The target was a phage tail assembly protein from Paenibacillus, or possibly one domain of it. The site was a patch of loops and neighboring helices, with an acidic stretch lying beside a small hydrophobic ridge.

Target sequence: MTEKKTTTPAEAENEGKHVLKFSKPFKFEDQEPITELVFDWDKVNGRKLIALSERLALNDMDSPIKAVNMKFQAAVCAEAAGVPFQLIEELPGGVFGRATAMAQSFLLGLE

The binder was a nanobody, numbered here sequentially along its chain.

Starting sequence: EVQLVESGGGVVQPGGSLRLSCVASRISVDELSIAWYRQTPGNQRDWLATIYGGGQLNYADSVKGRFTVSRDNAKNTVYLQMNSLRPEDTALYYCRDYNTNYWGQGTLVTVSS

Every structure and outcome below was computed, and nothing was measured in a lab.

The first mutant combined Tyr98Leu and Asn99Glu in CDR3. Tyr98 had rested against the target's Phe28, Glu29, Gln31 and Pro84 and hydrogen-bonded to its Asp30 and Gln31, while Asn99 had touched Pro84. The mutant's affinity was estimated to be higher than that of the starting design, and both mutations were kept. Leu98 lay against Pro84, a natural partner for a nonpolar side chain, and Glu99 made a backbone hydrogen bond to the target's Gln86. Neither mutation could be credited alone.

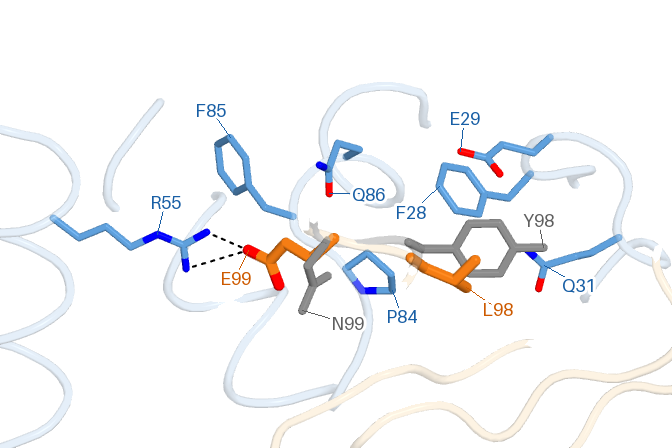
Tyr98Leu and Asn99Glu near the target's Gln31, Pro84 and Gln86, with old side chains in gray, new ones in orange and target residues in blue. Dashes in these pictures mark polar contacts in a single prediction; a bond that most other predictions lack is treated as absent in the text.

Tyr52Ile replaced a CDR2 residue that hydrogen-bonded to the target's Gln31 and leaned on its Val83. Given this mutation, predicted binding was greatly diminished compared with the best design so far. No reliable pose emerged. Isoleucine is hydrophobic, but its short, branched shape may have been a poor substitute for a flat ring.

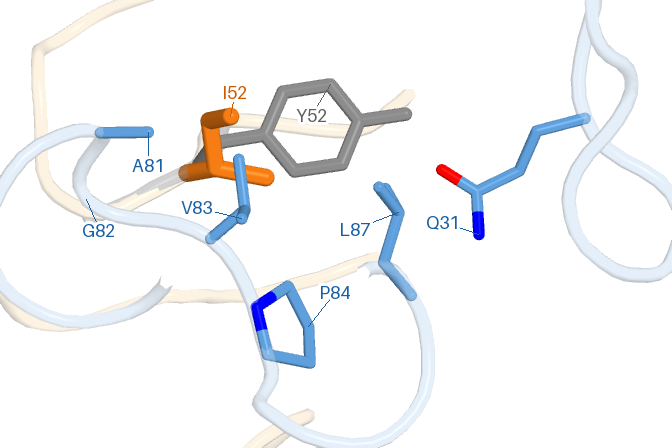
Tyr52Ile laid onto the earlier pose, beside the target's Gln31, Val83 and Pro84.

Asn58Tyr, also in CDR2, changed a residue that touched the target's Glu32 and hydrogen-bonded to its backbone. It was a predicted gain for binding and was carried forward. Tyr58 spread across the target's Glu32 and Ile34, and the extra nonpolar contact probably outweighed the lost bond. Nearby, the binder's Tyr37 and Trp47 gained hydrogen bonds to the target's Gln31, while Tyr52 gave up its own.

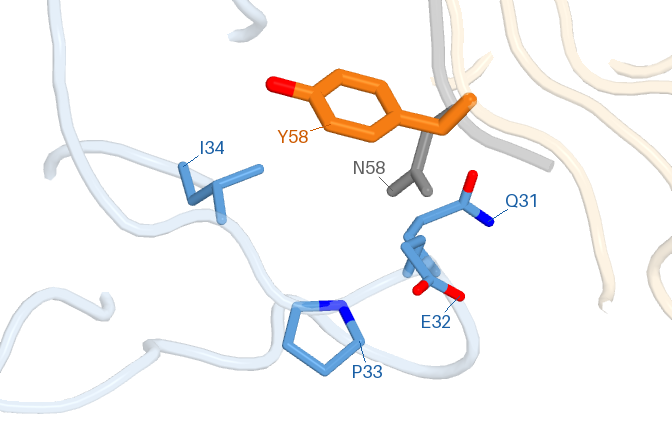
Asn58Tyr beside the target's Glu32, Pro33 and Ile34.

Ser33Gly and Tyr58Trp came together, altering a CDR1 contact with the target's Pro84 and the ring over its Glu32 and Ile34. In the model, the pair appeared to leave the binder much worse at binding, with no trustworthy pose. Glycine may have left a gap or loosened the loop, or tryptophan may have been too bulky.

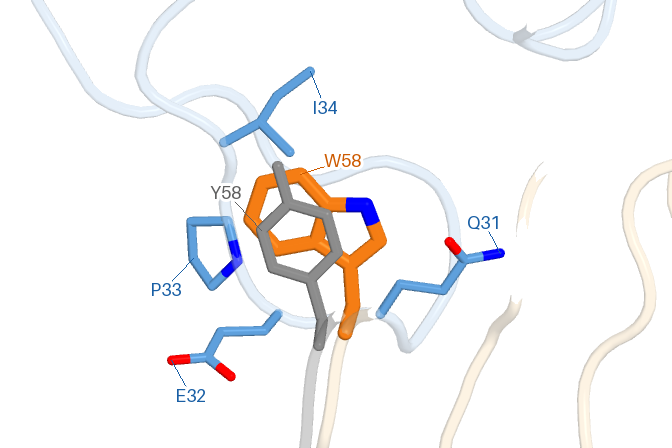
Tyr58Trp near the target's Gln31, Glu32 and Ile34.

Leu98Tyr restored the original residue where leucine now touched the target's Gln31. With it introduced, predicted affinity held steady, and leucine stayed. The tyrosine reached the target's Phe28, Glu29 and Pro84 and hydrogen-bonded to Gln31, but the binder's Tyr37 lost its hold on the target's Asp30 and Gln31. Those changes may have canceled out.

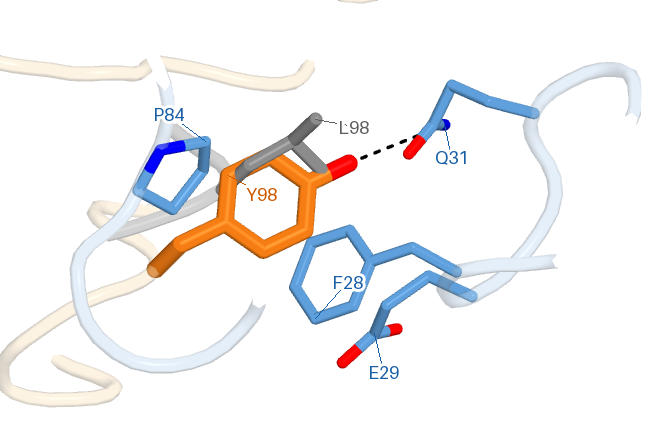
Leu98Tyr among the target's Phe28, Glu29, Gln31 and Pro84.

Arg96Asn changed the CDR3 residue that formed salt bridges with the target's Glu29 and Asp30. Affinity was estimated to be far lower than that of the best design so far, and the complex could not be placed with confidence. Short, neutral asparagine presumably lacked the reach and charge to complement this acidic loop.

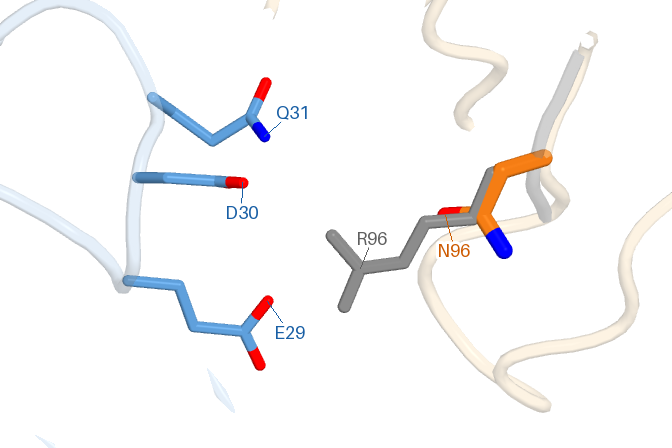
Arg96Asn laid onto the earlier pose, facing the target's Glu29 and Asp30.

Gln56Leu replaced a CDR2 residue that hydrogen-bonded to the backbone of the target's Ala81. The model expected diminished binding. Leu56 only grazed the target's Lys5, so a polar contact had apparently been given up with little packing in return.

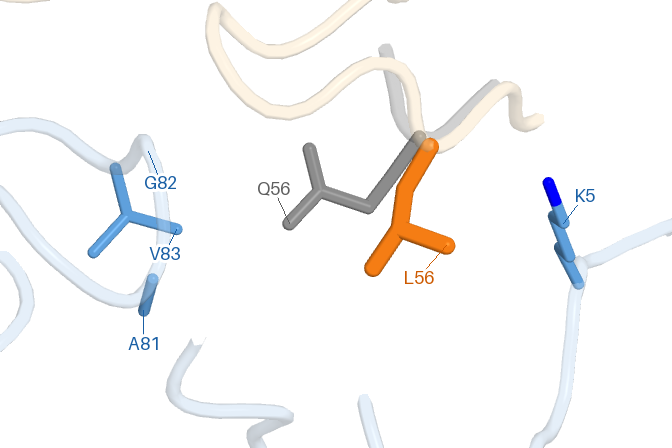
Gln56Leu with the target's Lys5 and Ala81.

Tyr52Phe removed the hydroxyl from a ring that by now lay on the target's Val83, Pro84 and Leu87. It was predicted to be binding-neutral and was not adopted. Phe52 kept those contacts and also touched the target's Phe28 and Gln31. Taken with the isoleucine result, this suggested that the ring mattered and the hydroxyl was dispensable.

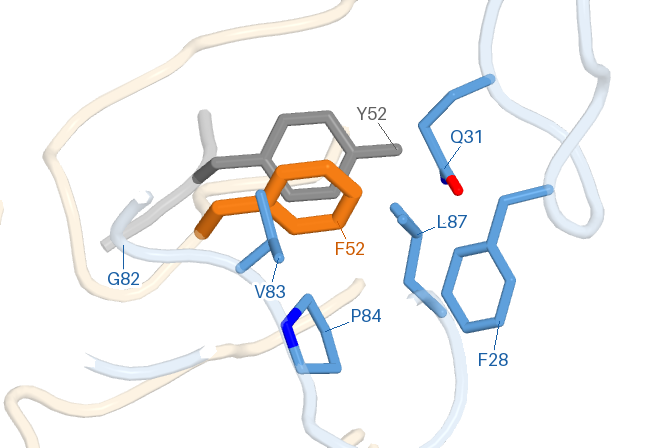
Tyr52Phe against the target's Phe28, Val83, Pro84 and Leu87.

Gly53Ser added a side chain where CDR2 hydrogen-bonded, backbone to backbone, with the target's Gly82. In the model, it appeared to leave the binder better at binding, and this mutant became the best design so far. Ser53 preserved the pairing, nestled against Gly82 and added its own hydrogen bond to that backbone. A small hydroxyl probably suited the exposed main chain. The binder's Glu31 also gained a salt bridge with the target's Lys48.

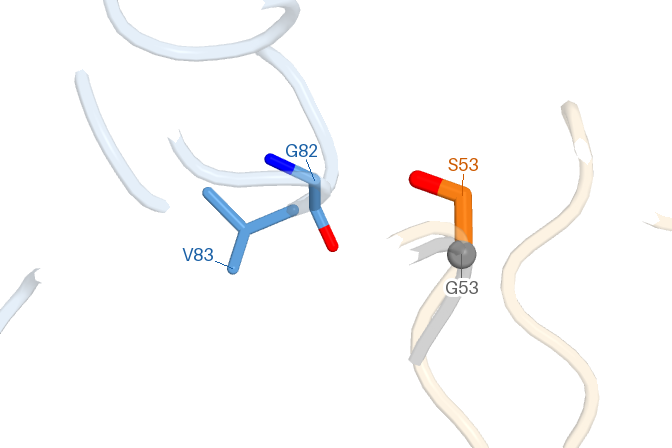
Gly53Ser beside the target's Gly82 and Val83.

Ser53His and Gly54Leu changed neighbors that both hydrogen-bonded to the backbone of the target's Gly82. With the pair introduced, predicted affinity fell sharply. Both new residues touched Gly82, but the hydrogen bonds were gone, as was the salt bridge to the target's Lys48. Extra bulk at either position, or the loss of glycine's flexibility, probably kept the backbones from pairing.

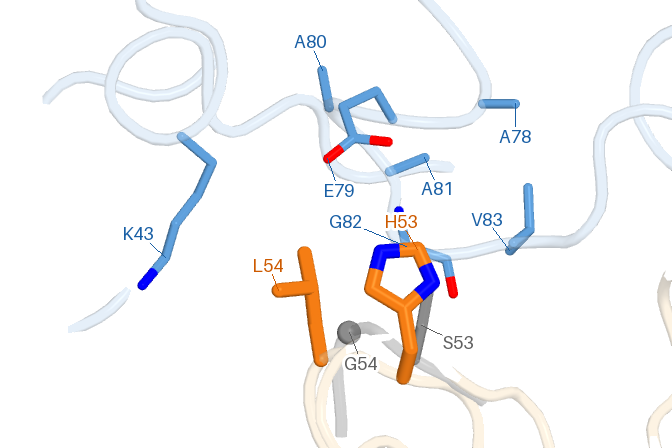
Ser53His and Gly54Leu near the target's Ala81, Gly82 and Val83.

Glu31Gln neutralized the binder's CDR1 residue that paired with the target's Lys48. Affinity was estimated to be close to that of the best design so far, and glutamate stayed. The glutamine merely brushed Lys48, suggesting that this salt bridge contributed little and was not the main benefit of Ser53.

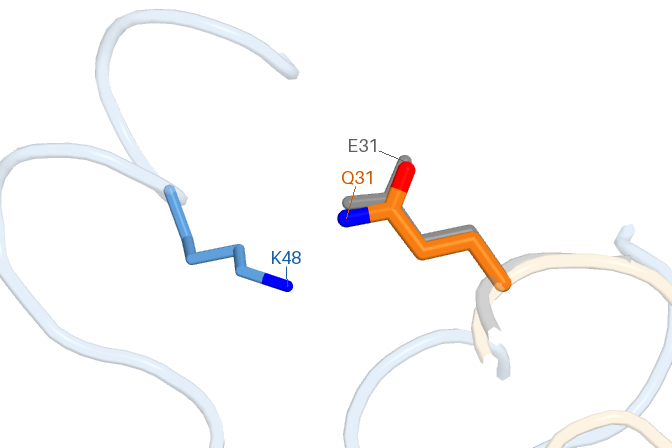
The binder's Glu31Gln opposite the target's Lys48.

Glu99Trp changed the CDR3 residue with a backbone hydrogen bond to the target's Gln86. Given this mutation, the model expected greatly diminished binding. Yet Trp99 kept the bond and added contacts with the target's Arg55, Pro84 and Phe85, while the binder's Ser53 no longer sat snugly against the target's Gly82. The large ring may have nudged the binder, but the contacts did not explain so large a drop.

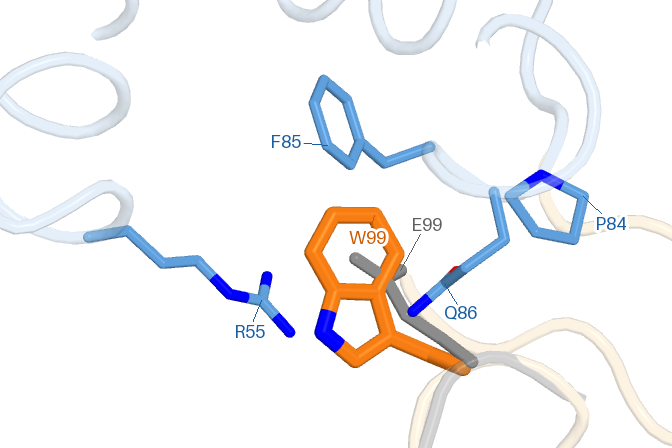
Glu99Trp near the target's Arg55, Pro84, Phe85 and Gln86.

Ser33Asp and Leu98Val altered residues that both touched the target's Pro84, with Leu98 also meeting its Gln31. Together they were a large predicted loss for binding and gave no dependable pose. A charge beside proline could have been costly, or valine too short to fill leucine's place.

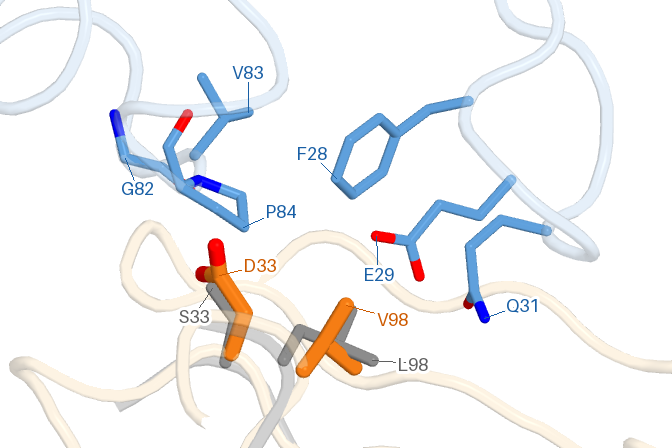
Ser33Asp and Leu98Val laid onto the earlier pose, around the target's Gln31 and Pro84.

Glu99Asn put the starting residue back at the backbone contact with the target's Gln86. In the model, it appeared to leave the binder no better or worse at binding, so glutamate remained. Asn99 kept the backbone bond and added a side-chain hydrogen bond to Gln86. A negative charge seemed unnecessary here. Since reverting position 98 had also changed little, the first mutant's gain could not be pinned on either mutation.

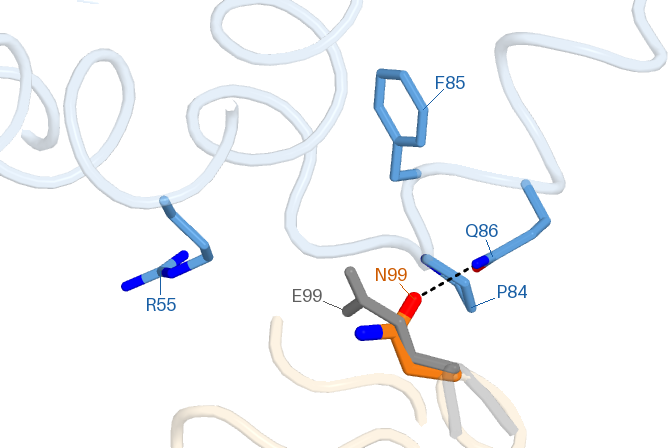
Glu99Asn beside the target's Phe85 and Gln86.

Tyr58Val and Glu99Leu changed the ring over the target's Glu32 and Ile34 and the residue bonded to its Gln86. With both introduced, predicted affinity fell steeply. The binder took a different pose, with Val58 just grazing the target's Pro9 and Leu99 lying against the target's Leu52, Arg55, Leu56 and Phe85. Losing the ring may have released the original grip, or leucine may have favored another hydrophobic patch.

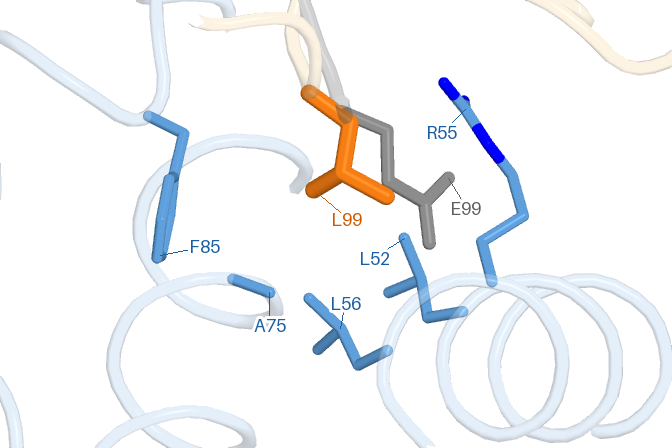
Glu99Leu with the old binder laid onto the new pose, near the target's Leu52, Arg55, Leu56 and Phe85.

Ser33Arg and Ala35Ser were paired in CDR1, where Ser33 touched the target's Pro84 and Ala35 lightly met its Gln31. Affinity was estimated to be far lower than that of the best design so far, and no convincing pose was found. Arginine may have crowded Pro84, though a contribution from Ser35 could not be excluded.

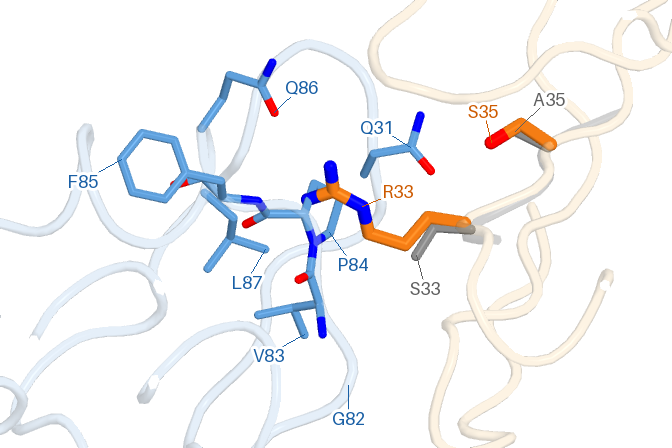
Ser33Arg and Ala35Ser laid onto the earlier pose, near the target's Gln31 and Pro84.

Leu98Ile rearranged the side chain lying against the target's Gln31 and Pro84. The model expected diminished binding. Ile98 touched the target's Phe28 and Pro84 but left Gln31. The binder also lost Tyr37's hydrogen bond to Gln31 and Arg96's salt bridge to the target's Asp30. Branching next to the backbone, which both leucine and tyrosine lack, may have fitted this spot poorly.

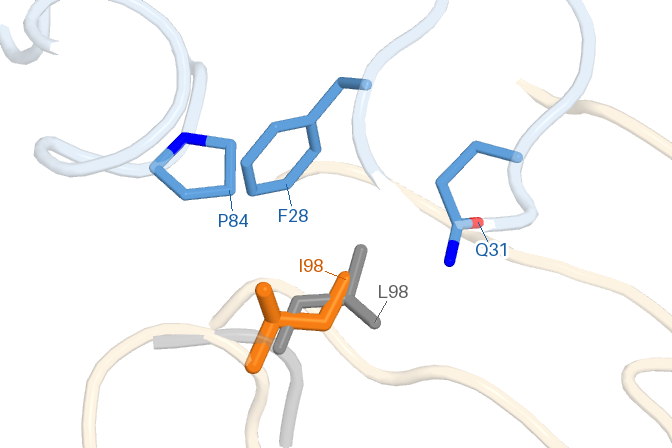
Leu98Ile among the target's Phe28, Gln31 and Pro84.

Thr50Gln lengthened a CDR2 residue that hydrogen-bonded to the target's Gln31. It was a large predicted loss for binding. Gln50 kept the bond and pressed against Gln31, but the binder's Tyr37 lost its contacts with the target's Asp30 and Gln31. The longer side chain probably crowded this polar network, although Tyr37 had lost the same contacts in Leu98Tyr without a net penalty, so the contacts explained the result only partly.

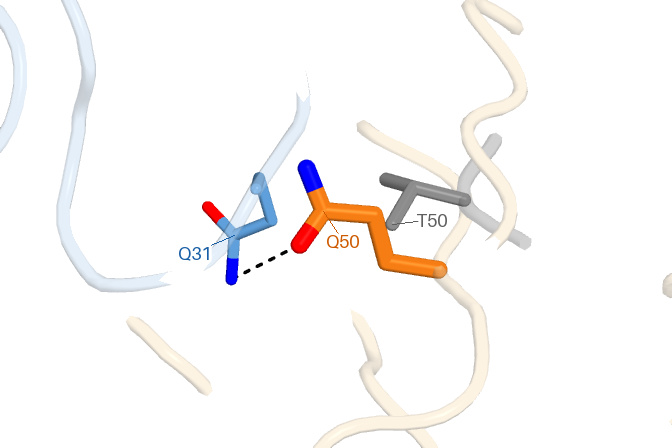
Thr50Gln beside the target's Gln31.

The best design overall carried Gly53Ser, Asn58Tyr, Tyr98Leu and Asn99Glu. It was predicted to bind far better than the starting nanobody, through a confidently modeled interface.

Final sequence: EVQLVESGGGVVQPGGSLRLSCVASRISVDELSIAWYRQTPGNQRDWLATIYSGGQLYYADSVKGRFTVSRDNAKNTVYLQMNSLRPEDTALYYCRDLETNYWGQGTLVTVSS

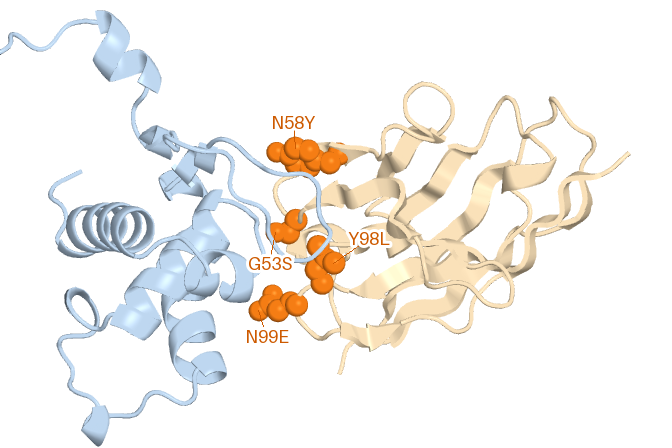
The final complex, with the target in pale blue, the binder in pale orange and the side chains that differ from the start as orange spheres.

The predictions favored a binder that held both the target's acidic loop and its hydrophobic ridge. At the loop, they favored a long, positive side chain, Arg96, against the target's Glu29 and Asp30, and compact Thr50 bonding to its Gln31 alongside the framework's Tyr37 and Trp47. Tyrosine at binder position 58 suited the target's Glu32 and Ile34. At the ridge, they favored an aromatic ring at position 52 over the target's Val83, Pro84 and Leu87, and leucine or tyrosine at 98. Small Ser53 and Gly54 suited the backbone of the target's Gly82, and polar Gln56 that of its Ala81. Position 99 accepted glutamate or asparagine, and the binder's charge at 31 appeared optional.

The predictions disfavored isoleucine at binder positions 52 and 98, asparagine at 96, leucine at 56, glutamine at 50 and tryptophan at 99. They also argued against enlarging 53 and 54 together. Every mutant that replaced Ser33 fared poorly in the model, but always alongside another mutation, so keeping that serine was only a precaution.